Minibinder variants against [Ribosomal protein bS18]-alanine N-acetyltransferase

The target is [Ribosomal protein bS18]-alanine N-acetyltransferase from Pseudidiomarina.

Target sequence: MQFNIHELHEWDETIAEIETAAVELPWSQANLASCFSPSYRVFGLYRESQPQLIGYLILHQPLADEWTIMNIVVAPEFQRQGIGTRLVDYVCQLAQQQGACIWLEVRESNQVAIRLYQRLGFMYRGSRNDYYPTATGQREAAVLMCWEPTHGSR

Starting binder sequence: MNREELKEKGKAKLREMGVKEEVIAELEELIERLIDELLANRENKAKRIQAKFAFGMKLNRAFRDAEDLFTLRHAGYAAAYIDSLVR

Predicted starting complex, target first:
């Protein structure tokens, strides 16, 4: 199955549908839509044969050299097929071209995602306890990771 | 720049973006906490990034269903602006 990634420049209601279907504690539609504004960029992954959005990544670029991945969501029927990894890798390639670092936070329990980020070159940079709410009302630690562009070796 | 100056600059940025005064007043304590964490961690980039993530999370919880939404966009801009002044 072939996929294409490109930037979205306007709100698409499919984003809210995917968020609601895939995320335990989804962002509101208003907050998702607010990411179509300066310093925020939204990247979508589509099937090559169909113009249907399958997953998205929300990137915040408040500074030229310091980027943050705010949200990565993949439609449930397409999960565990490396789509989230493709989106992150795409943004890492953009960051390499501009000499930017990429920061993200991930739940400590999401070891699958942490290992995937490590394979892409993200490194552990710290944690914050009692950060993410859980379904039981308890809070879970957040792991901070950073991807840095290469220098000198190129 | 001192703490009070940073707070007033952050609030001014929100006004510039069109945020209503009553919403800015509701955010003041969160802005102060952000400033305190940024100032305490000037030399620790990871801690400053964590402070900005925490601010966004607290804001999202506080205004999840509010009719007069303060969006993550406004919060993100203000936090990045304040951080740039601390750096």
């Amino acid at each position: 199955m072939q996929f294409n990634i490109h930037e979205l420049h306007e709100w698409d209601e499919t984003i809210a549908e995917i968020e609601t279907a895939a995320v335990e504690l989804p962002w509101s539609q208003a907050n998702l839509a607010s990411c179509f504004s300066p310093s925020y960029r939204v990247f979508g992954l589509y099937r090559e044969s169909q113009p249907q959005l399958i997953g998205y990544l929300i990137l915040h670029q408040p500074l030229a050299d310091e980027w943050t991945i705010m949200n990565i969501v993949v439609a449930p029927e397409f999960q565990r097929q490396g789509i989230g990894t493709r989106l992150v890798d795409y943004v890492c390639q953009l960051a390499q071209q501009q000499g930017a670092c990429i920061w993200l936070e991930v739940r400590e329990s999401n070891q699958v995602a942490i290992r995937l980020y490590q394979r892409l070159g993200f490194m552990y940079r710290g944690s914050r306890n009692d950060y993410y709410p859980t379904a039981t009302g308890q809070r879970e630690a957040a792991v901070l990771m950073c991807w840095e562009p290469t220098h000198g070796s190129r | 720049m001192n703490r009070e100056e940073l707070k007033e600059k952050g609030k001014a940025k929100l006004r510039e973006m069109g945020v209503k005064e009553e919403v800015i007043a509701e955010l003041e304590e969160l802005i102060e906490r952000l400033i305190d964490e940024l100032l305490a961690n000037r030399e620790n980039k990871a801690k400053r990034i964590q402070a900005k993530f925490a601010f966004g999370m607290k804001l999202n919880r506080a205004f999840r269903d509010a009719e007069d939404l303060f969006t993550l966009r406004h919060a993100g801009y203000a936090a990045a602006y304040i951080d740039s002044l601390v750096r």

All structures and outcomes here are computed rather than measured, so they are plausible predictions that remain untested.

1. F70V, made in the starting binder, is strongly favored by the calculation. In the loop between helices 3 and 4, phenylalanine only grazes target N31, and valine makes similarly light contact with target S34 and S37. Nearby, binder L69, R73 and Y77 gain packing against target N31, C35 and P62, respectively, while contacts with target M70 and W27 and a hydrogen bond to target N31 are lost. The smaller side chain may help its neighbors settle. This design becomes the current lead.

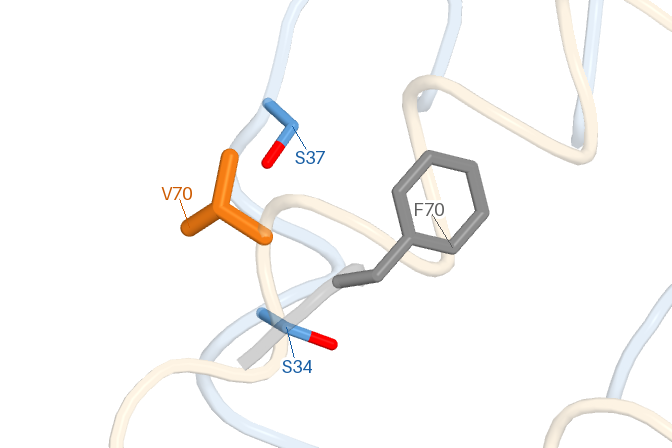
F70V beside target S34 and S37, with the old binder laid onto the new pose, the old side chain in gray, the new one in orange and target residues in blue. In every panel, a dashed line is a polar contact in that particular model; some don't hold up in repeat predictions, and the text doesn't count them.

2. D68E is predicted to be deleterious relative to the current lead. Neither acid keeps a steady contact with the target from this loop position. Binder E67 gains a hydrogen bond to target S28, among other changes, while binder L69 leaves target N31 and binder R73 leaves target C35 and S37. Any effect seems indirect, and the mutation is set aside.

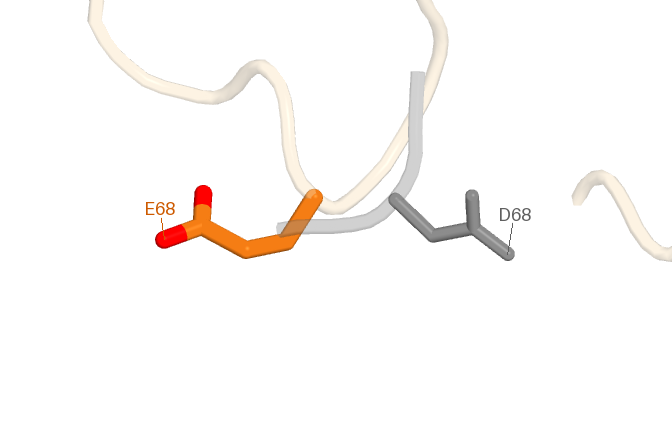
D68E, with no target residue near enough to be drawn.

3. E67P is predicted to be neutral. The glutamate has no lasting partner, whereas proline rests against target S28 and A30. The binder shifts, gaining some contacts and giving up others, including that of binder M57 with target Y131. The gains and losses may cancel, and the current lead is unchanged.

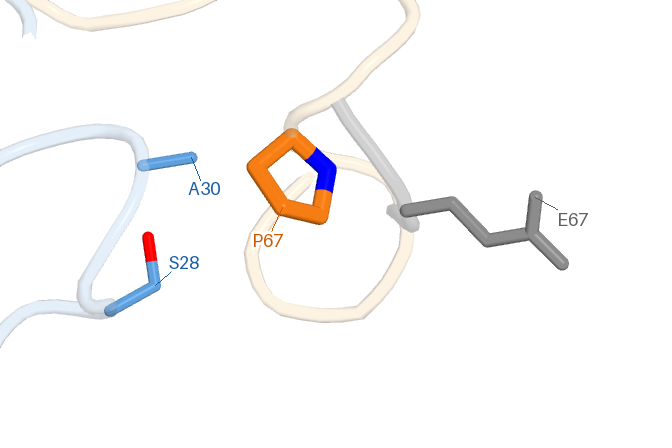
E67P near target S28 and A30, with the old binder laid onto the new pose.

4. A46F is predicted to destabilize the complex greatly. The alanine on helix 3 sits against target W103, and with phenylalanine there the calculation finds no reliable binding arrangement. A space that suits a methyl group probably cannot hold an aromatic ring. A46 stays.

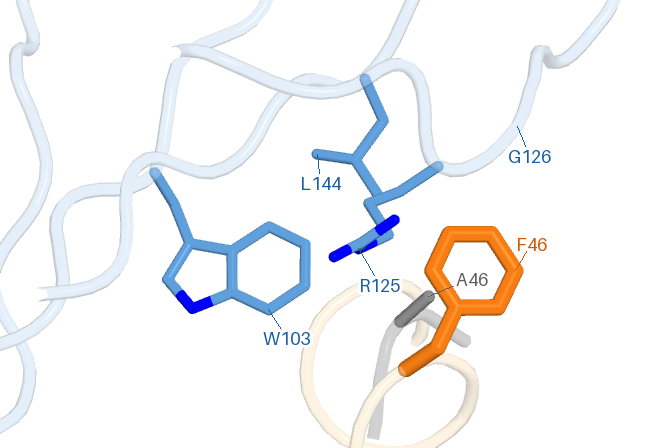
A46F among target W103, R125, G126 and L144.

5. R73M is disfavored by the calculation. Arginine on helix 4 lies across target S34, C35, S37 and Y40, but methionine keeps only the contact with Y40. This hydroxyl-rich patch seems better served by a long side chain with a polar tip, and the current lead keeps R73.

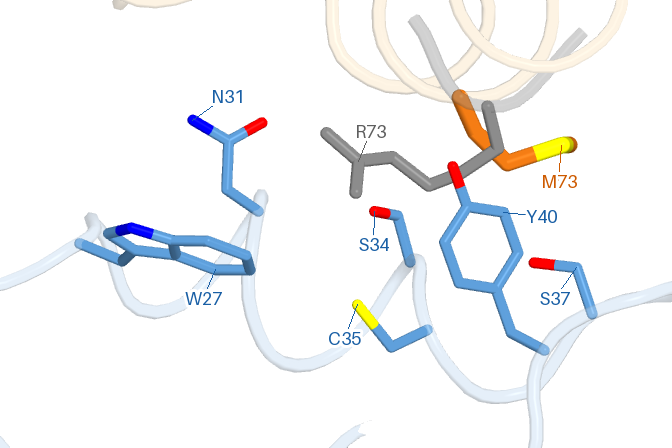
R73M with target S34, C35, S37, Y40 and their neighbors.

6. Q50W, L69Q and R73L together are predicted to be highly deleterious. In the current lead, binder Q50 hydrogen bonds to the backbone of target S127, binder L69 touches target A30 and N31, and binder R73 covers the patch around target S34. The variant cannot be placed with confidence. Crowding by tryptophan and loss of the arginine's reach are both plausible, but the blame cannot be assigned to one mutation. None is kept.

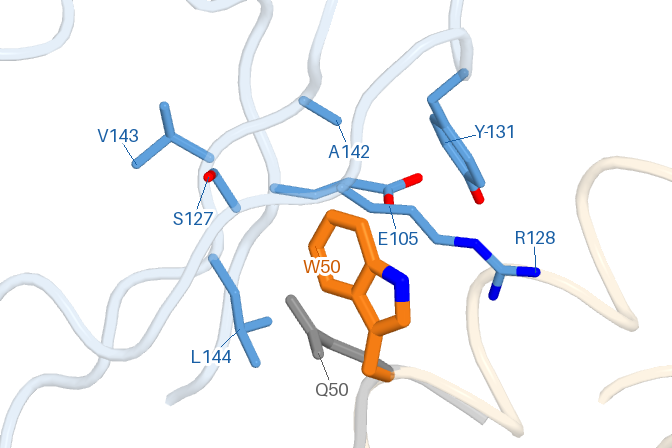
Q50W among target residues including E105, S127, R128 and L144.

7. I49P is strongly disfavored by the calculation. Isoleucine nestles against target E66, W103 and L144, while the proline design yields no dependable pose. Proline offers less nonpolar surface and lacks the backbone NH used in helical hydrogen bonding, so it may also distort helix 3. The current lead stands.

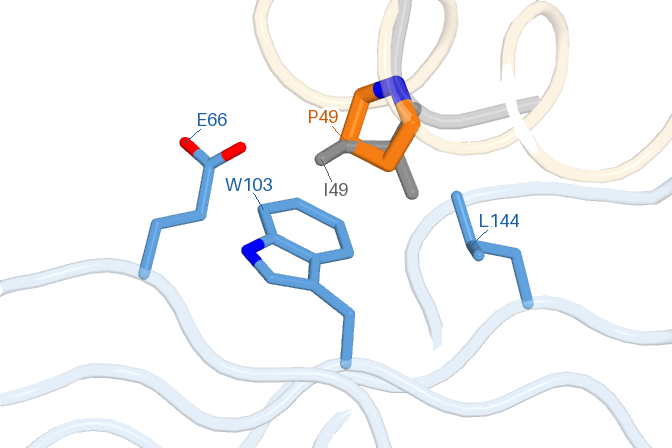
I49P near target E66, W103 and L144, with the variant laid onto the earlier design's pose.

8. K45R is predicted to destabilize the complex markedly. Lysine lies against target W103 and forms a salt bridge with target E66; arginine retains the packing but loses the bridge. Contacts also change around the binder's loop and helix 4. The broader charged group may fit poorly, though the contacts do not fully explain so large a penalty. K45 is retained.

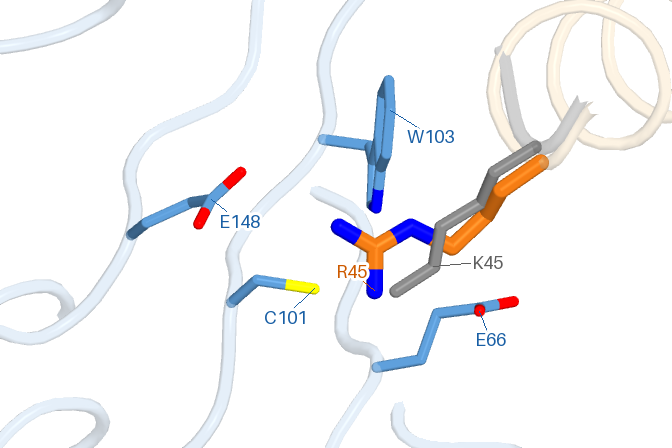
K45R with target E66, C101, W103 and E148.

9. A54Y is predicted to be severely deleterious. Alanine fits against target Y131, and the tyrosine design has no convincing placement. As at binder position 46, helix 3 probably runs too close to the target to admit a ring. The mutation is dropped.

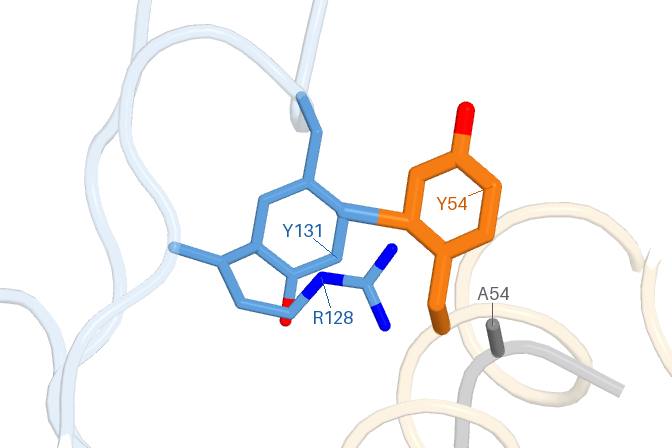
A54Y beside target R128 and Y131.

10. N2T, I49Q and L69A are, as a set, heavily disfavored by the calculation. Binder position 2 has no steady target contact before or after. Q49 still touches target W103 and L144 and adds a hydrogen bond to target T68, but leaves target E66, while A69 no longer reaches target A30 and N31. Salt bridges from binder K52 to target E66 and from binder R87 to target D65 also disappear. The new hydrogen bond apparently cannot offset these losses, although no mutation is isolated here. The current lead stays.

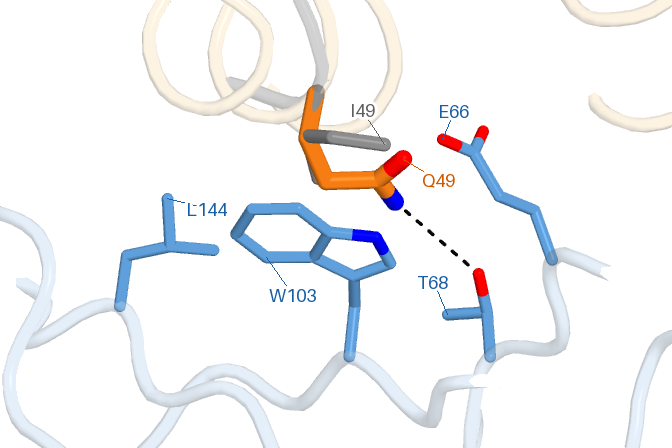
I49Q with target E66, T68, W103 and L144.

11. Q50A is predicted to be strongly destabilizing. Glutamine hydrogen bonds to the backbone of target S127 and lies against target R128 and L144. With alanine, no trustworthy pose emerges, probably because a methyl group can neither make that bond nor fill the space. Q50 remains.

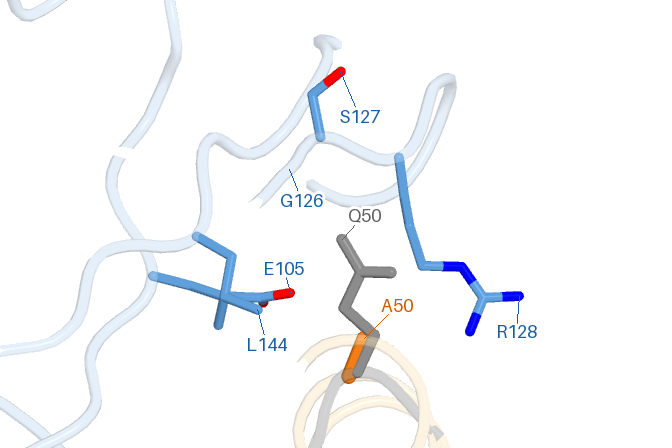
Q50A near target S127, R128 and L144, with the variant laid onto the earlier design's pose.

12. N60R, R61E and E67P together are predicted to be beneficial. Binder R61 places a positive charge near target R139, and E61 turns that pairing into a salt bridge. Binder N60 only brushes target N31, whereas R60 lies against target W27, and binder P67 adds contact with target S28. The charge reversal is an appealing explanation, especially as E67P alone is neutral in design 3, but its share is not isolated. All three mutations pass into the current lead.

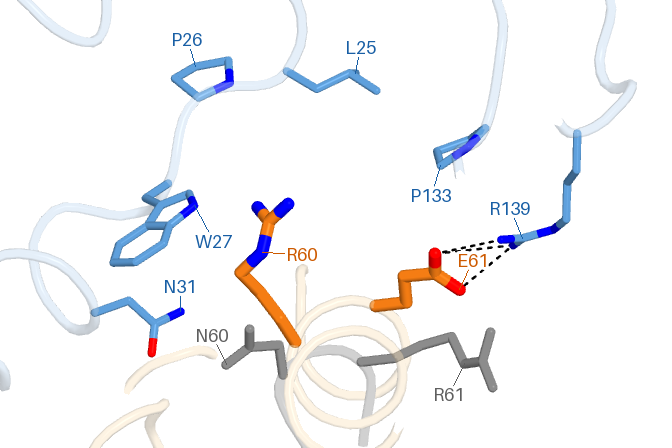
N60R and R61E with target residues including W27, N31, P133 and R139.

13. D68E, made in this updated lead, is predicted to stabilize the complex. Either acid only skims target A30. The gains lie elsewhere: binder R60 reaches target N31, binder P67 reaches target A30, and binder R73 forms a backbone hydrogen bond with target S34. The same mutation is disfavored in design 2, which suggests that its effect depends on how the surrounding residues position the loop. E68 joins the current lead.

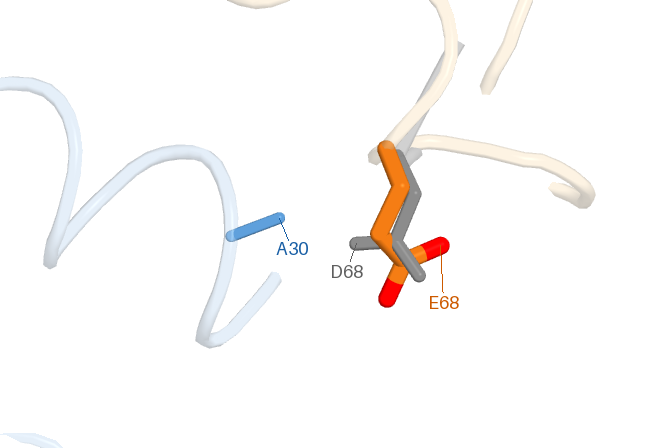
D68E beside target A30.

14. Q50R is disfavored by the calculation. Arginine preserves both the hydrogen bond to the backbone of target S127 and the contact with target L144, but brings a positive charge close to target R128. Repulsion is the likely cost, and binder R60 also loses touch with target N31. The glutamine is kept.

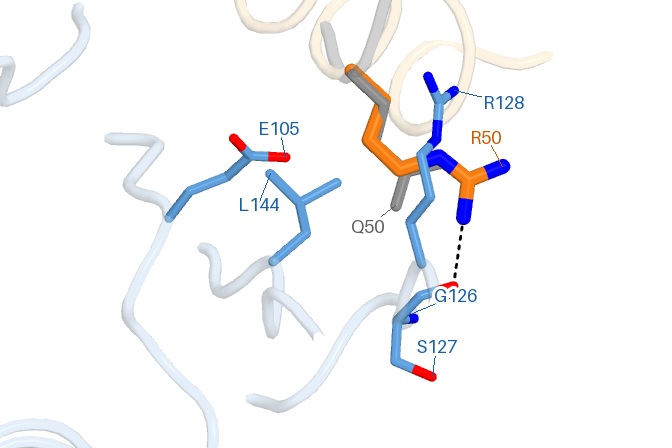
Q50R among target E105, G126, S127, R128 and L144.

15. R73Y is predicted to be highly deleterious. The packing against target S34 and S37 and the backbone hydrogen bond to S34 give way to a glancing contact with target Y40. The binder shifts, and its K52 trades a salt bridge with target E66 for a hydrogen bond to target H60. A rigid ring seems unable to follow this surface as arginine does. The current lead is unchanged.

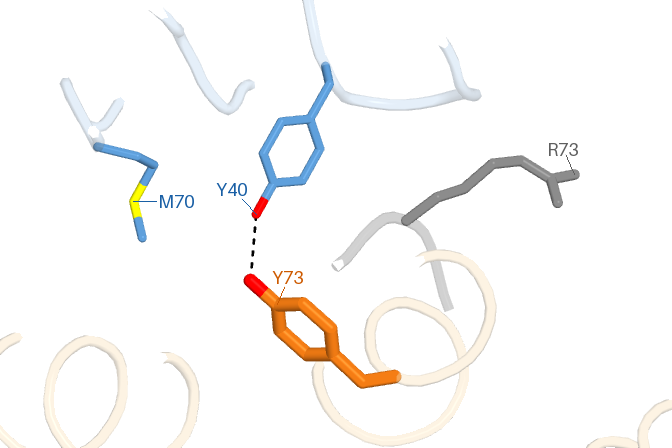
R73Y near target Y40 and M70, with the old binder laid onto the new pose.

16. K52Y, F53L and R60V in combination are predicted to destabilize the complex substantially. Y52 packs and hydrogen bonds with target H60 in place of the lysine's salt bridge to target E66. L53 retains the phenylalanine's contacts with target T68, M70, E105 and Y131 but misses target L104 and L144. V60 loses target W27 and hardly reaches target N31. Any of these losses could contribute, and none of the mutations is adopted.

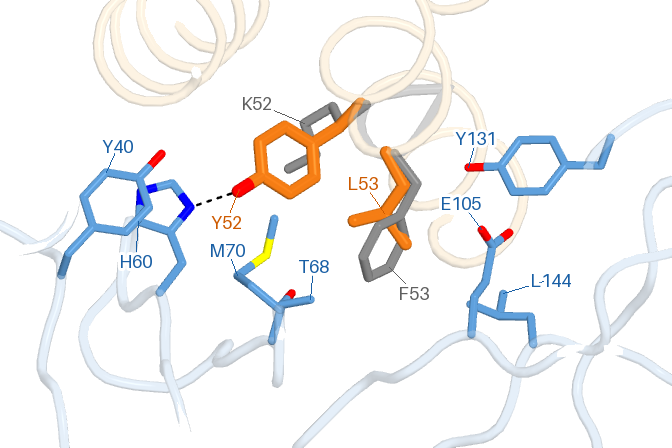
F53L and K52Y with target residues including H60, T68, M70, E105 and L144.

17. E68Q is predicted to be neutral. Both side chains make only marginal contact with target A30, and binder R60 slips away from target N31. The negative charge at binder position 68 therefore seems to matter little in this setting. The current lead keeps E68.

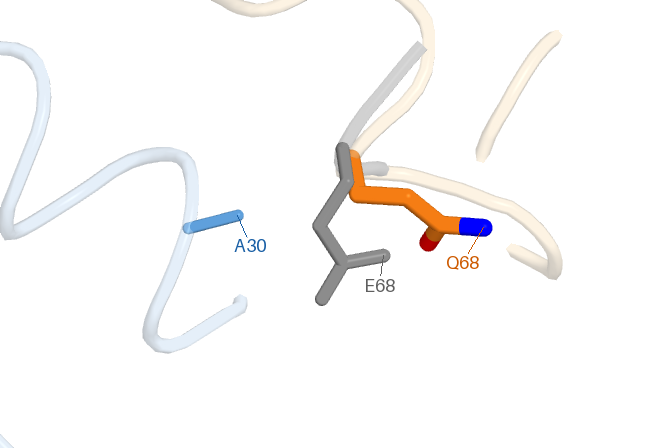
E68Q beside target A30.

The best design overall is design 13, which carries F70V, N60R, R61E, E67P and D68E and is strongly favored by the calculation over the starting binder.

Final binder sequence: MNREELKEKGKAKLREMGVKEEVIAELEELIERLIDELLANRENKAKRIQAKFAFGMKLREAFRDAPELVTLRHAGYAAAYIDSLVR

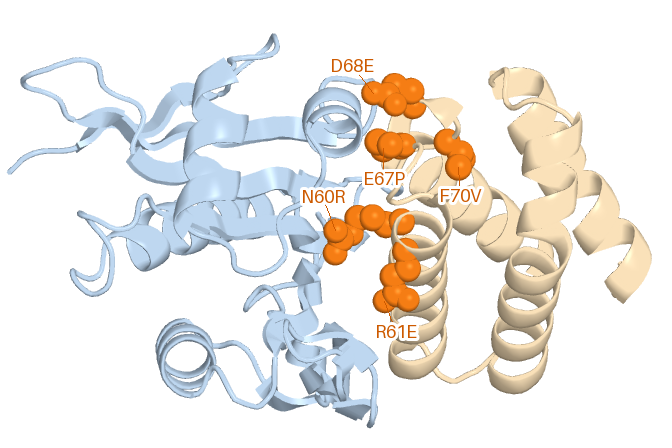
The whole final complex, with the target in pale blue, the binder in pale orange and the side chains that differ from the start as orange spheres.

For this target, the predictions favor a binder whose helix 3 fits closely along target W103, L144 and Y131. That means small residues at binder positions 46 and 54, a nonpolar, helix-compatible isoleucine at 49, and lysine over arginine at 45. Binder position 50 does best with glutamine, which reaches the backbone of target S127 without bringing positive charge to target R128. Binder K52, paired with target E66, and the extensively packed binder F53 also appear worth keeping. Binder E61 complements target R139, and binder R60 spans target W27 and N31, although the evidence for these last four positions comes from combined mutations.

In the binder's loop and helix 4, the predictions favor valine over phenylalanine at 70 and a long, polar arginine at 73, against target S34 and S37. Proline is accommodated at binder position 67, and glutamate or glutamine suits 68 once R60, E61 and P67 are present. The calculation weighs against aromatic rings at the close-fitting alanines, proline at 49, a shortened or positively charged side chain at 50, and methionine or tyrosine at 73.